How does an antibody grip a surface where greasy and charged side chains lie close together? This site, on an archaeal MYM-type domain-containing protein, mixes exposed hydrophobic groups with acidic residues and stretches of loop. A binder has to cover the first without burying the polar atoms of the others unpartnered.

The target sequence is: MKKNKNVIEAIHERDLKEFLINLDLYTNFKKRLIKCIYCDDPVQSDNICVIHIKNGKLEFVCSNDSCYEKFIMHQMGEENV

The starting antibody Fv is: VH: QVQLQQSGAELARPGASVKLSCKATGYTSKFLVIQWVKQRPGQGMEWIGAILVSRGKARYTQKFKGKATLTADKSSSTAFMQLRSLASEDSAVYYCARNPEGSPPFGVTYWGQGTTLTVSS VL: QAVVTQESALTTSPGETVTLTCRSSTGAITILNFVNWVQEKPDHLFTGLIGGMFTRYPGVPARFSGSLIGDKAALTITGAQTEDEAIYFCALYINNEIVFGGGTKLTVL

Computed backbone of the complex, before any changes:
């Protein structure tokens, strides 16, 4: 089985490129400059899991189970301001 | 397709409590987050809260703190909602819903069939 | 406290194109609101149609599409069918919560 390329079902792989272009982030994404907020690894189409906004800023979370669980627990446990 | 199967209709008296269930069947990830939604007849829908089934960690909107208690049984992939101190305004259809894995955890992509609660005077 | 507003009712005819809209009191809707569109048919039958603004879920007919129109989210039905008669809800991710619109009753005559 391939890696979890399609983990983002609300945003299909085809739509991810268009989404990033709309945010003026596609060039940085291709240059591996966009990082997971928990592990600091570059997010790519094959490991991106969550795109989240906090205080007007985008945050990216990769599909690593530890990183994704941290994100969920964060959302369950605290209000972000 | 992942399915959410909810418990059957409930008839309750004011002041009583009820426990509703929502079982996820089919392909279930270890990050199952179940949302709960209230719909009163002829009214809009209200988000009650969510629970991470694997950890039993729950979050509520302010309106439903003290009214609703969310719990889970991870071995059966089942979420529960207890409503206490029932009153006429608690009469509604209650839905569970979930998102696909890897999207924001509070989406409402897949829905259960709903559980009708009637609180009679 | 965010309020999400939809048309209360719309009427269309089979084969026509109809657009339902969704507006937020907190400002312009963007792709970061991850708009979901949900269809309710009789007997409390809820079906997710669109997630993440644009993505049709498996089994959803191609006549359904999601978009942004100005500061609103939109659900467009291109070539409406009689079975599309239903109530349609938008749901927005706002301030770490899901906020539902009031629903649009679509009649297809």

Numbering runs sequentially along each chain. Binder residues are marked VH or VL, and unmarked residues belong to the target. All structures and changes in binding here come from computation, not experiment.

What happens with VH G102A and VL F34M together? VH G102, in CDR-H3, hydrogen-bonds through its backbone to Y68, while VL F34, in CDR-L1, packs on I51.

Result: Predicted binding is about the same, and the starting design remains the running best. The alanine keeps the bond and touches V7, while the methionine lies against F19 instead of I51, perhaps an even trade of hydrophobic contacts.

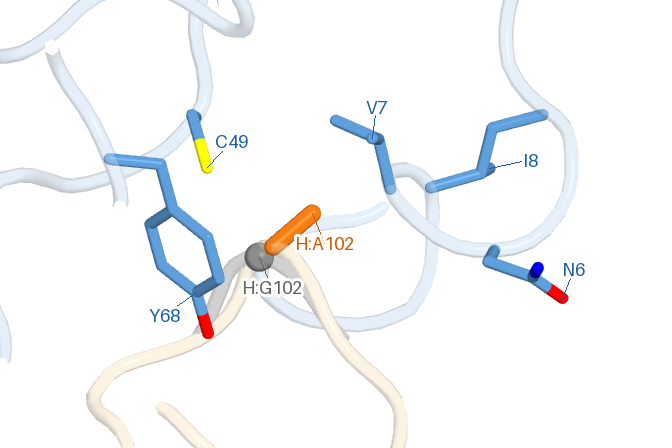
VH G102A near V7 and Y68, with the old side chain gray, the new one orange and target residues blue. Only one of the repeated predictions is pictured each time, with dashes for its possible hydrogen bonds; the text counts only contacts that most of the models share.

How does VH L52F fare? This CDR-H2 leucine rests on I72, in a target helix.

Result: The modelled interaction holds steady, so leucine stays. The ring spreads over E69, I72, M73 and M76, but VH G102 loses its bond to Y68, which may offset the wider coverage.

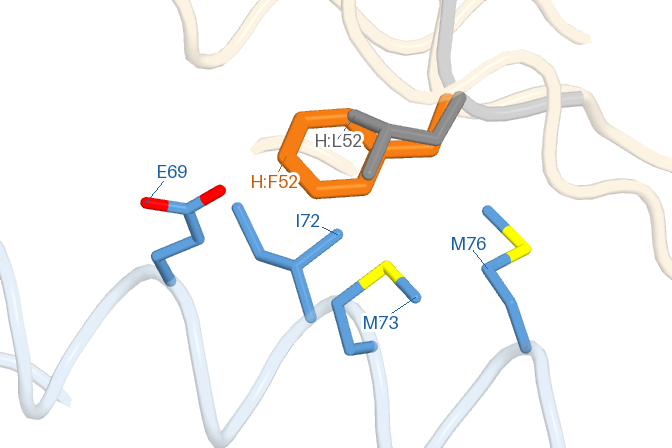
VH L52F with E69, I72, M73 and M76.

What does VH A58F do? The alanine, also in CDR-H2, only grazes M76.

Result: Predicted binding hardly moves, and the change is dropped. Phenylalanine also just skims M76, so its extra surface probably goes unused.

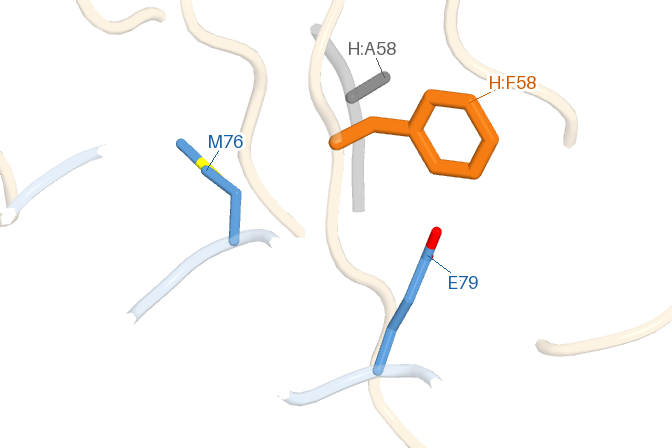
VH A58F beside M76 and E79.

What follows from VL F54S? This CDR-L2 phenylalanine has no lasting contact with the target.

Result: The variant is expected to be a stronger binder and becomes the running best. Serine hydrogen-bonds to D15, and the pose shifts: VH P104 settles on A10 and C49, and VH S103 takes over the backbone bond to Y68. A small hydroxyl likely suits the acidic D15 better than an idle ring does, though the new pose may contribute too.

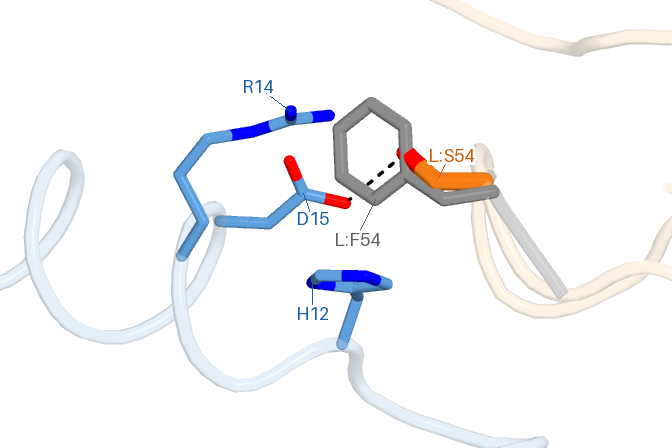
VL F54S with H12, R14 and D15, the old binder laid onto the new pose.

How does VH S103L affect the interface? The serine sits in CDR-H3, its backbone bonded to Y68.

Result: The modelled interaction gets much weaker, so serine stays. Leucine keeps the bond and packs on E9, but neighbouring VH P104 comes away from A10, C49 and V50. The bulky side chain probably displaces the loop, and an acidic residue is a poor partner for it.

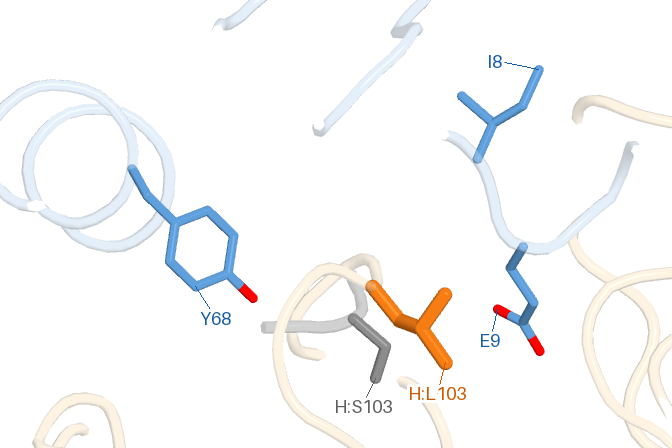
VH S103L with I8, E9 and Y68, the old binder laid onto the new pose.

What about VL Y57L? This CDR-L2 tyrosine just brushes E9.

Result: Binding is predicted to be much as before, and tyrosine is retained. Leucine finds no steady partner, suggesting that this position contributes little in this design.

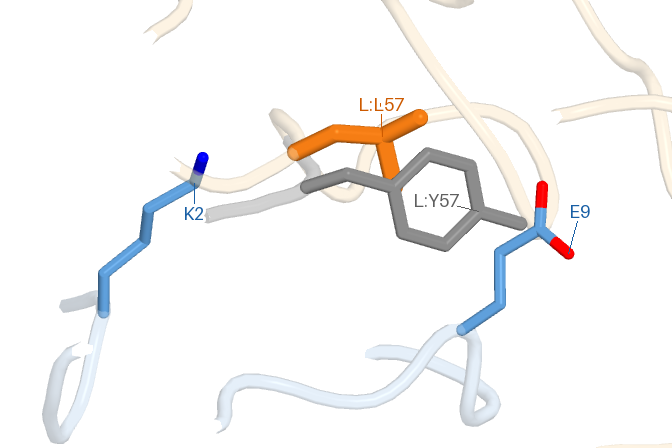
VL Y57L near K2 and E9.

What do VH P104G, VL F34Y and VL N96R do together? VH P104 packs on A10, C49 and V50, and VL F34 on A10. VL N96, in CDR-L3, lies against Q75 and hydrogen-bonds to its side chain and backbone.

Result: The combination is predicted to boost binding, and all three changes enter the running best. The glycine backbone bonds to Y68. The tyrosine packs on I11 and bonds to the backbone of I51, while the arginine, still against Q75, reaches the backbone of H74 and G77. A VH K65 salt bridge to E78 also appears. Better pairing of polar groups may explain the gain, but no single change can be credited.

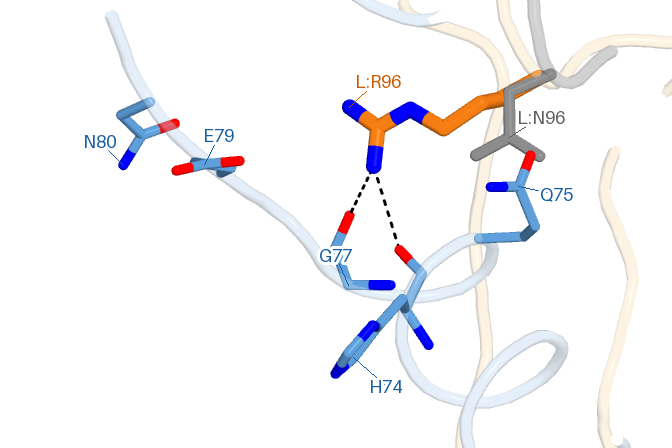
VL N96R with H74, Q75, G77, E79 and N80.

How do VH G102D and VL T55N fare? VH G102 now lightly touches V7 through A10 and C49, and VL T55, in CDR-L2, grazes I8, E9 and H12.

Result: The modelled interaction is essentially unchanged, and neither is kept. Asparagine bonds to the E9 backbone and packs on H12. Aspartate has no stable contact, so its charge may simply stay in water.

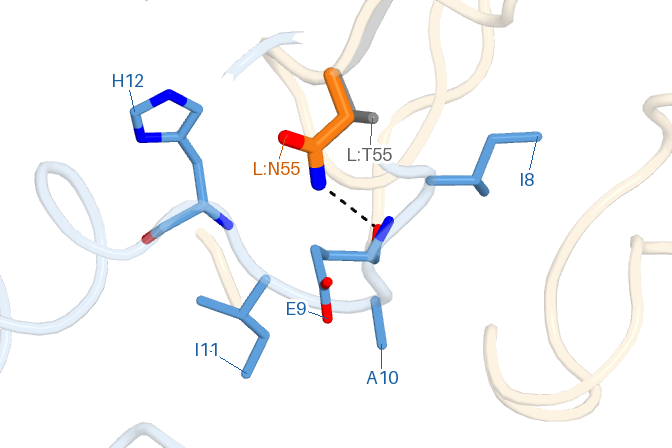
VL T55N with the target loop from I8 to H12.

What if VL T55N comes with VL M53V? The CDR-L2 methionine packs on D15, while the threonine skims the loop around E9.

Result: No clear difference in binding is predicted, so the running best stands. Asparagine bonds to the E9 backbone and packs on I8 and H12, while the shorter valine scarcely reaches D15. Any gain and loss may be small or may cancel.

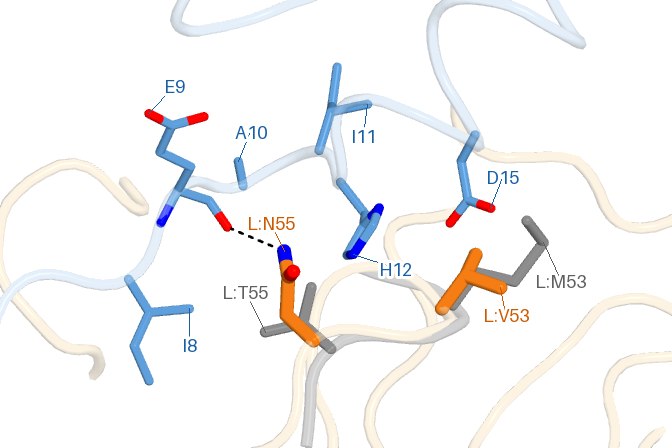
VL T55N and VL M53V with I8 through H12 and D15.

What does VL T55N do alone? The threonine again starts with only glancing contacts to I8, E9 and H12.

Result: Predicted binding stays level, and threonine remains. The E9 backbone bond and H12 packing return, but an exposed hydrogen bond may merely replace one to water.

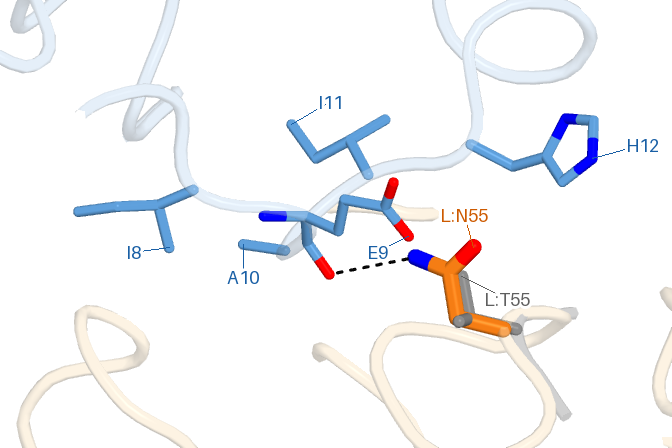
VL T55N alongside I8, E9, A10, I11 and H12.

What comes of VH K57R, VL S54T and VL Y93I? VH K57, in CDR-H2, lies on M73 and M76. VL S54 hydrogen-bonds to D15, and VL Y93, in CDR-L3, to Q75.

Result: This variant is expected to be a weaker binder and is set aside. Arginine and threonine preserve their predecessors' contacts, but isoleucine cannot bond to Q75, and VH F106 leaves V50. Losing the tyrosine is the likeliest cause, though it is not tested alone.

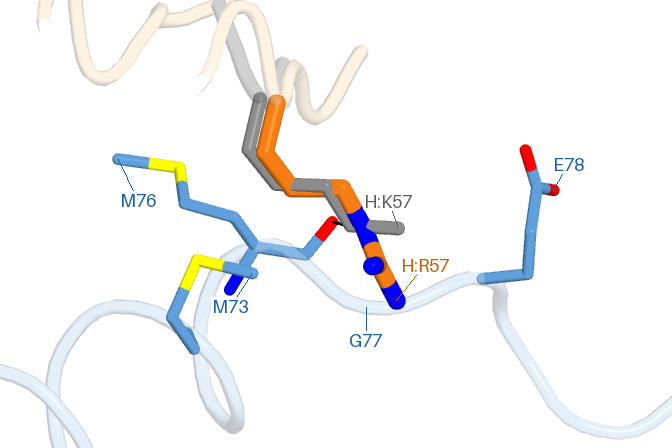
VH K57R with M73, M76, G77 and E78.

How does VH G102S pair with VL T55N? Both original residues only brush the target, including the loop around I8 and E9.

Result: The modelled interaction is about as strong as before, and neither change is carried forward. Serine bonds to the I8 backbone and, through its own backbone, to Y68, while asparagine repeats its earlier contacts. The added bonds may only repay the cost of shedding water.

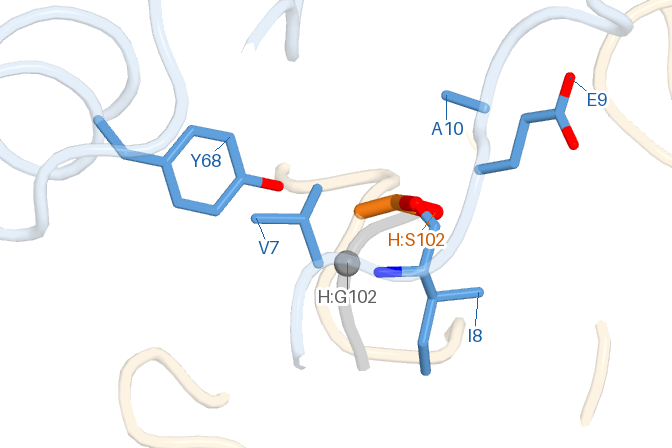
VH G102S with V7 through A10 and Y68.

What is the effect of VH P100S? This CDR-H3 proline packs on I8.

Result: Predicted binding is little altered, and proline stays. Serine makes no lasting contact, and the VH K65 salt bridge and the VH G104 bond to Y68 disappear, while VH F106 gains Q75. The contacts do not explain why these losses cost so little.

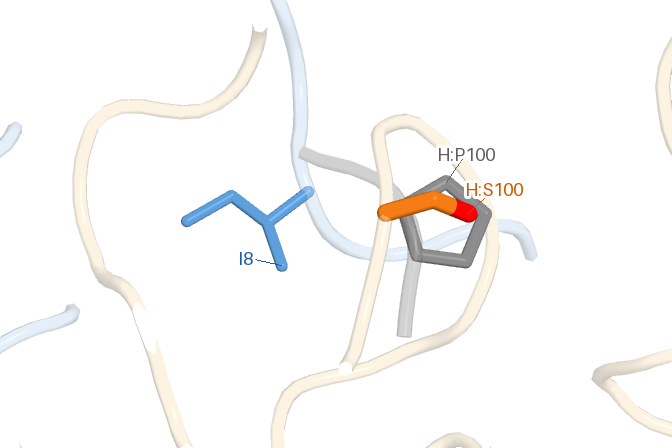
VH P100S next to I8.

What happens with VH V33I and VH N99Q? VH V33, in CDR-H1, packs on I72 and M76, while VH N99, in CDR-H3, has no steady target contact.

Result: The modelled interaction gets stronger, and this pair joins the running best. Isoleucine packs on I72, glutamine grazes Y68, and VH F106 moves from V50 and F71 onto M76. Subtle repacking may be responsible, but the contacts give no clear reason, especially as VH E101 now sits near the like-charged D65.

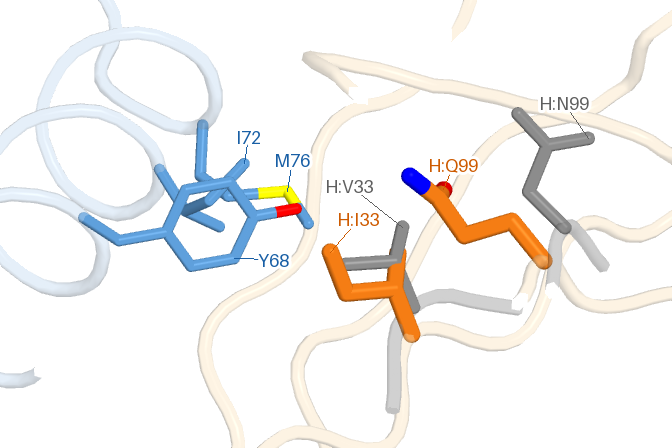
VH V33I and VH N99Q with Y68, I72 and M76.

How do VH F31K, VL I31F and VL Y57F fare? In CDR-H1, VH F31 covers D65, Y68 and E69. VL I31, in CDR-L1, packs on D15 and F19, and VL Y57 on I8.

Result: The set is predicted to diminish binding and is not kept. VL F31 extends to I11 and I51, and VL F57 holds I8. The lysine touches Y68 and bonds to it and to the S63 backbone, but forms no salt bridge, while VH K30 loses its own to D65. Disruption of this helical patch is a plausible cause, though the changes cannot be separated.

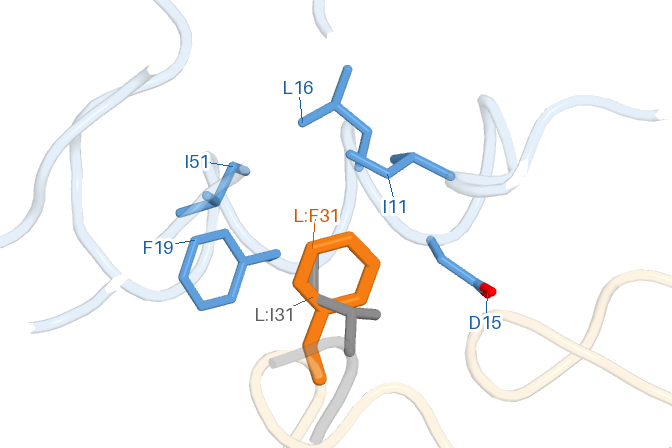
VL I31F with I11, D15, L16, F19 and I51.

The overall best design carries VH V33I, N99Q and P104G with VL F34Y, F54S and N96R. It is expected to be a much stronger binder than the start, and its interface is modelled with confidence.

Its sequence is: VH: QVQLQQSGAELARPGASVKLSCKATGYTSKFLIIQWVKQRPGQGMEWIGAILVSRGKARYTQKFKGKATLTADKSSSTAFMQLRSLASEDSAVYYCARQPEGSGPFGVTYWGQGTTLTVSS VL: QAVVTQESALTTSPGETVTLTCRSSTGAITILNYVNWVQEKPDHLFTGLIGGMSTRYPGVPARFSGSLIGDKAALTITGAQTEDEAIYFCALYINREIVFGGGTKLTVL

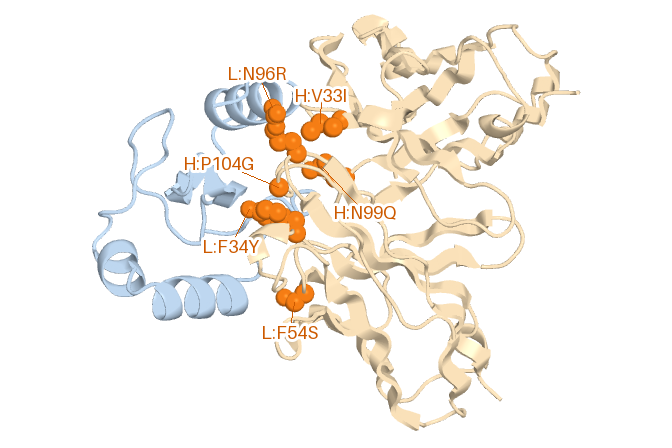
The whole final complex, with the target pale blue, the binder pale orange and side chains that differ from the start as orange spheres.

For this target, the predictions favor hydrophobic cover with polar partners around it. VH F31, I33, L52, P105 and F106 cover the helix from Y68 to M76, with VH K30 and R55 pairing with D65 and E69. VL I31 and L32 supply aliphatic contact to F19, with VL L32 also reaching the strand residues I51, I53 and L58.

The clearest single preference is a small hydroxyl side chain at VL 54, facing D15. Favored as groups are glycine at VH 104 with tyrosine at VL 34 and a long hydrogen-bond donor at VL 96, and isoleucine at VH 33 with glutamine at VH 99.

Above all, the predictions argue against hydrophobic bulk at VH 103, where serine fares far better than leucine. More tentatively, they discourage losing the Q75 bond of VL Y93 or the ring of VH F31. Larger rings at VH 52 or 58, and extra hydrogen bonds from VH 102 or VL 55, bring no predicted gain.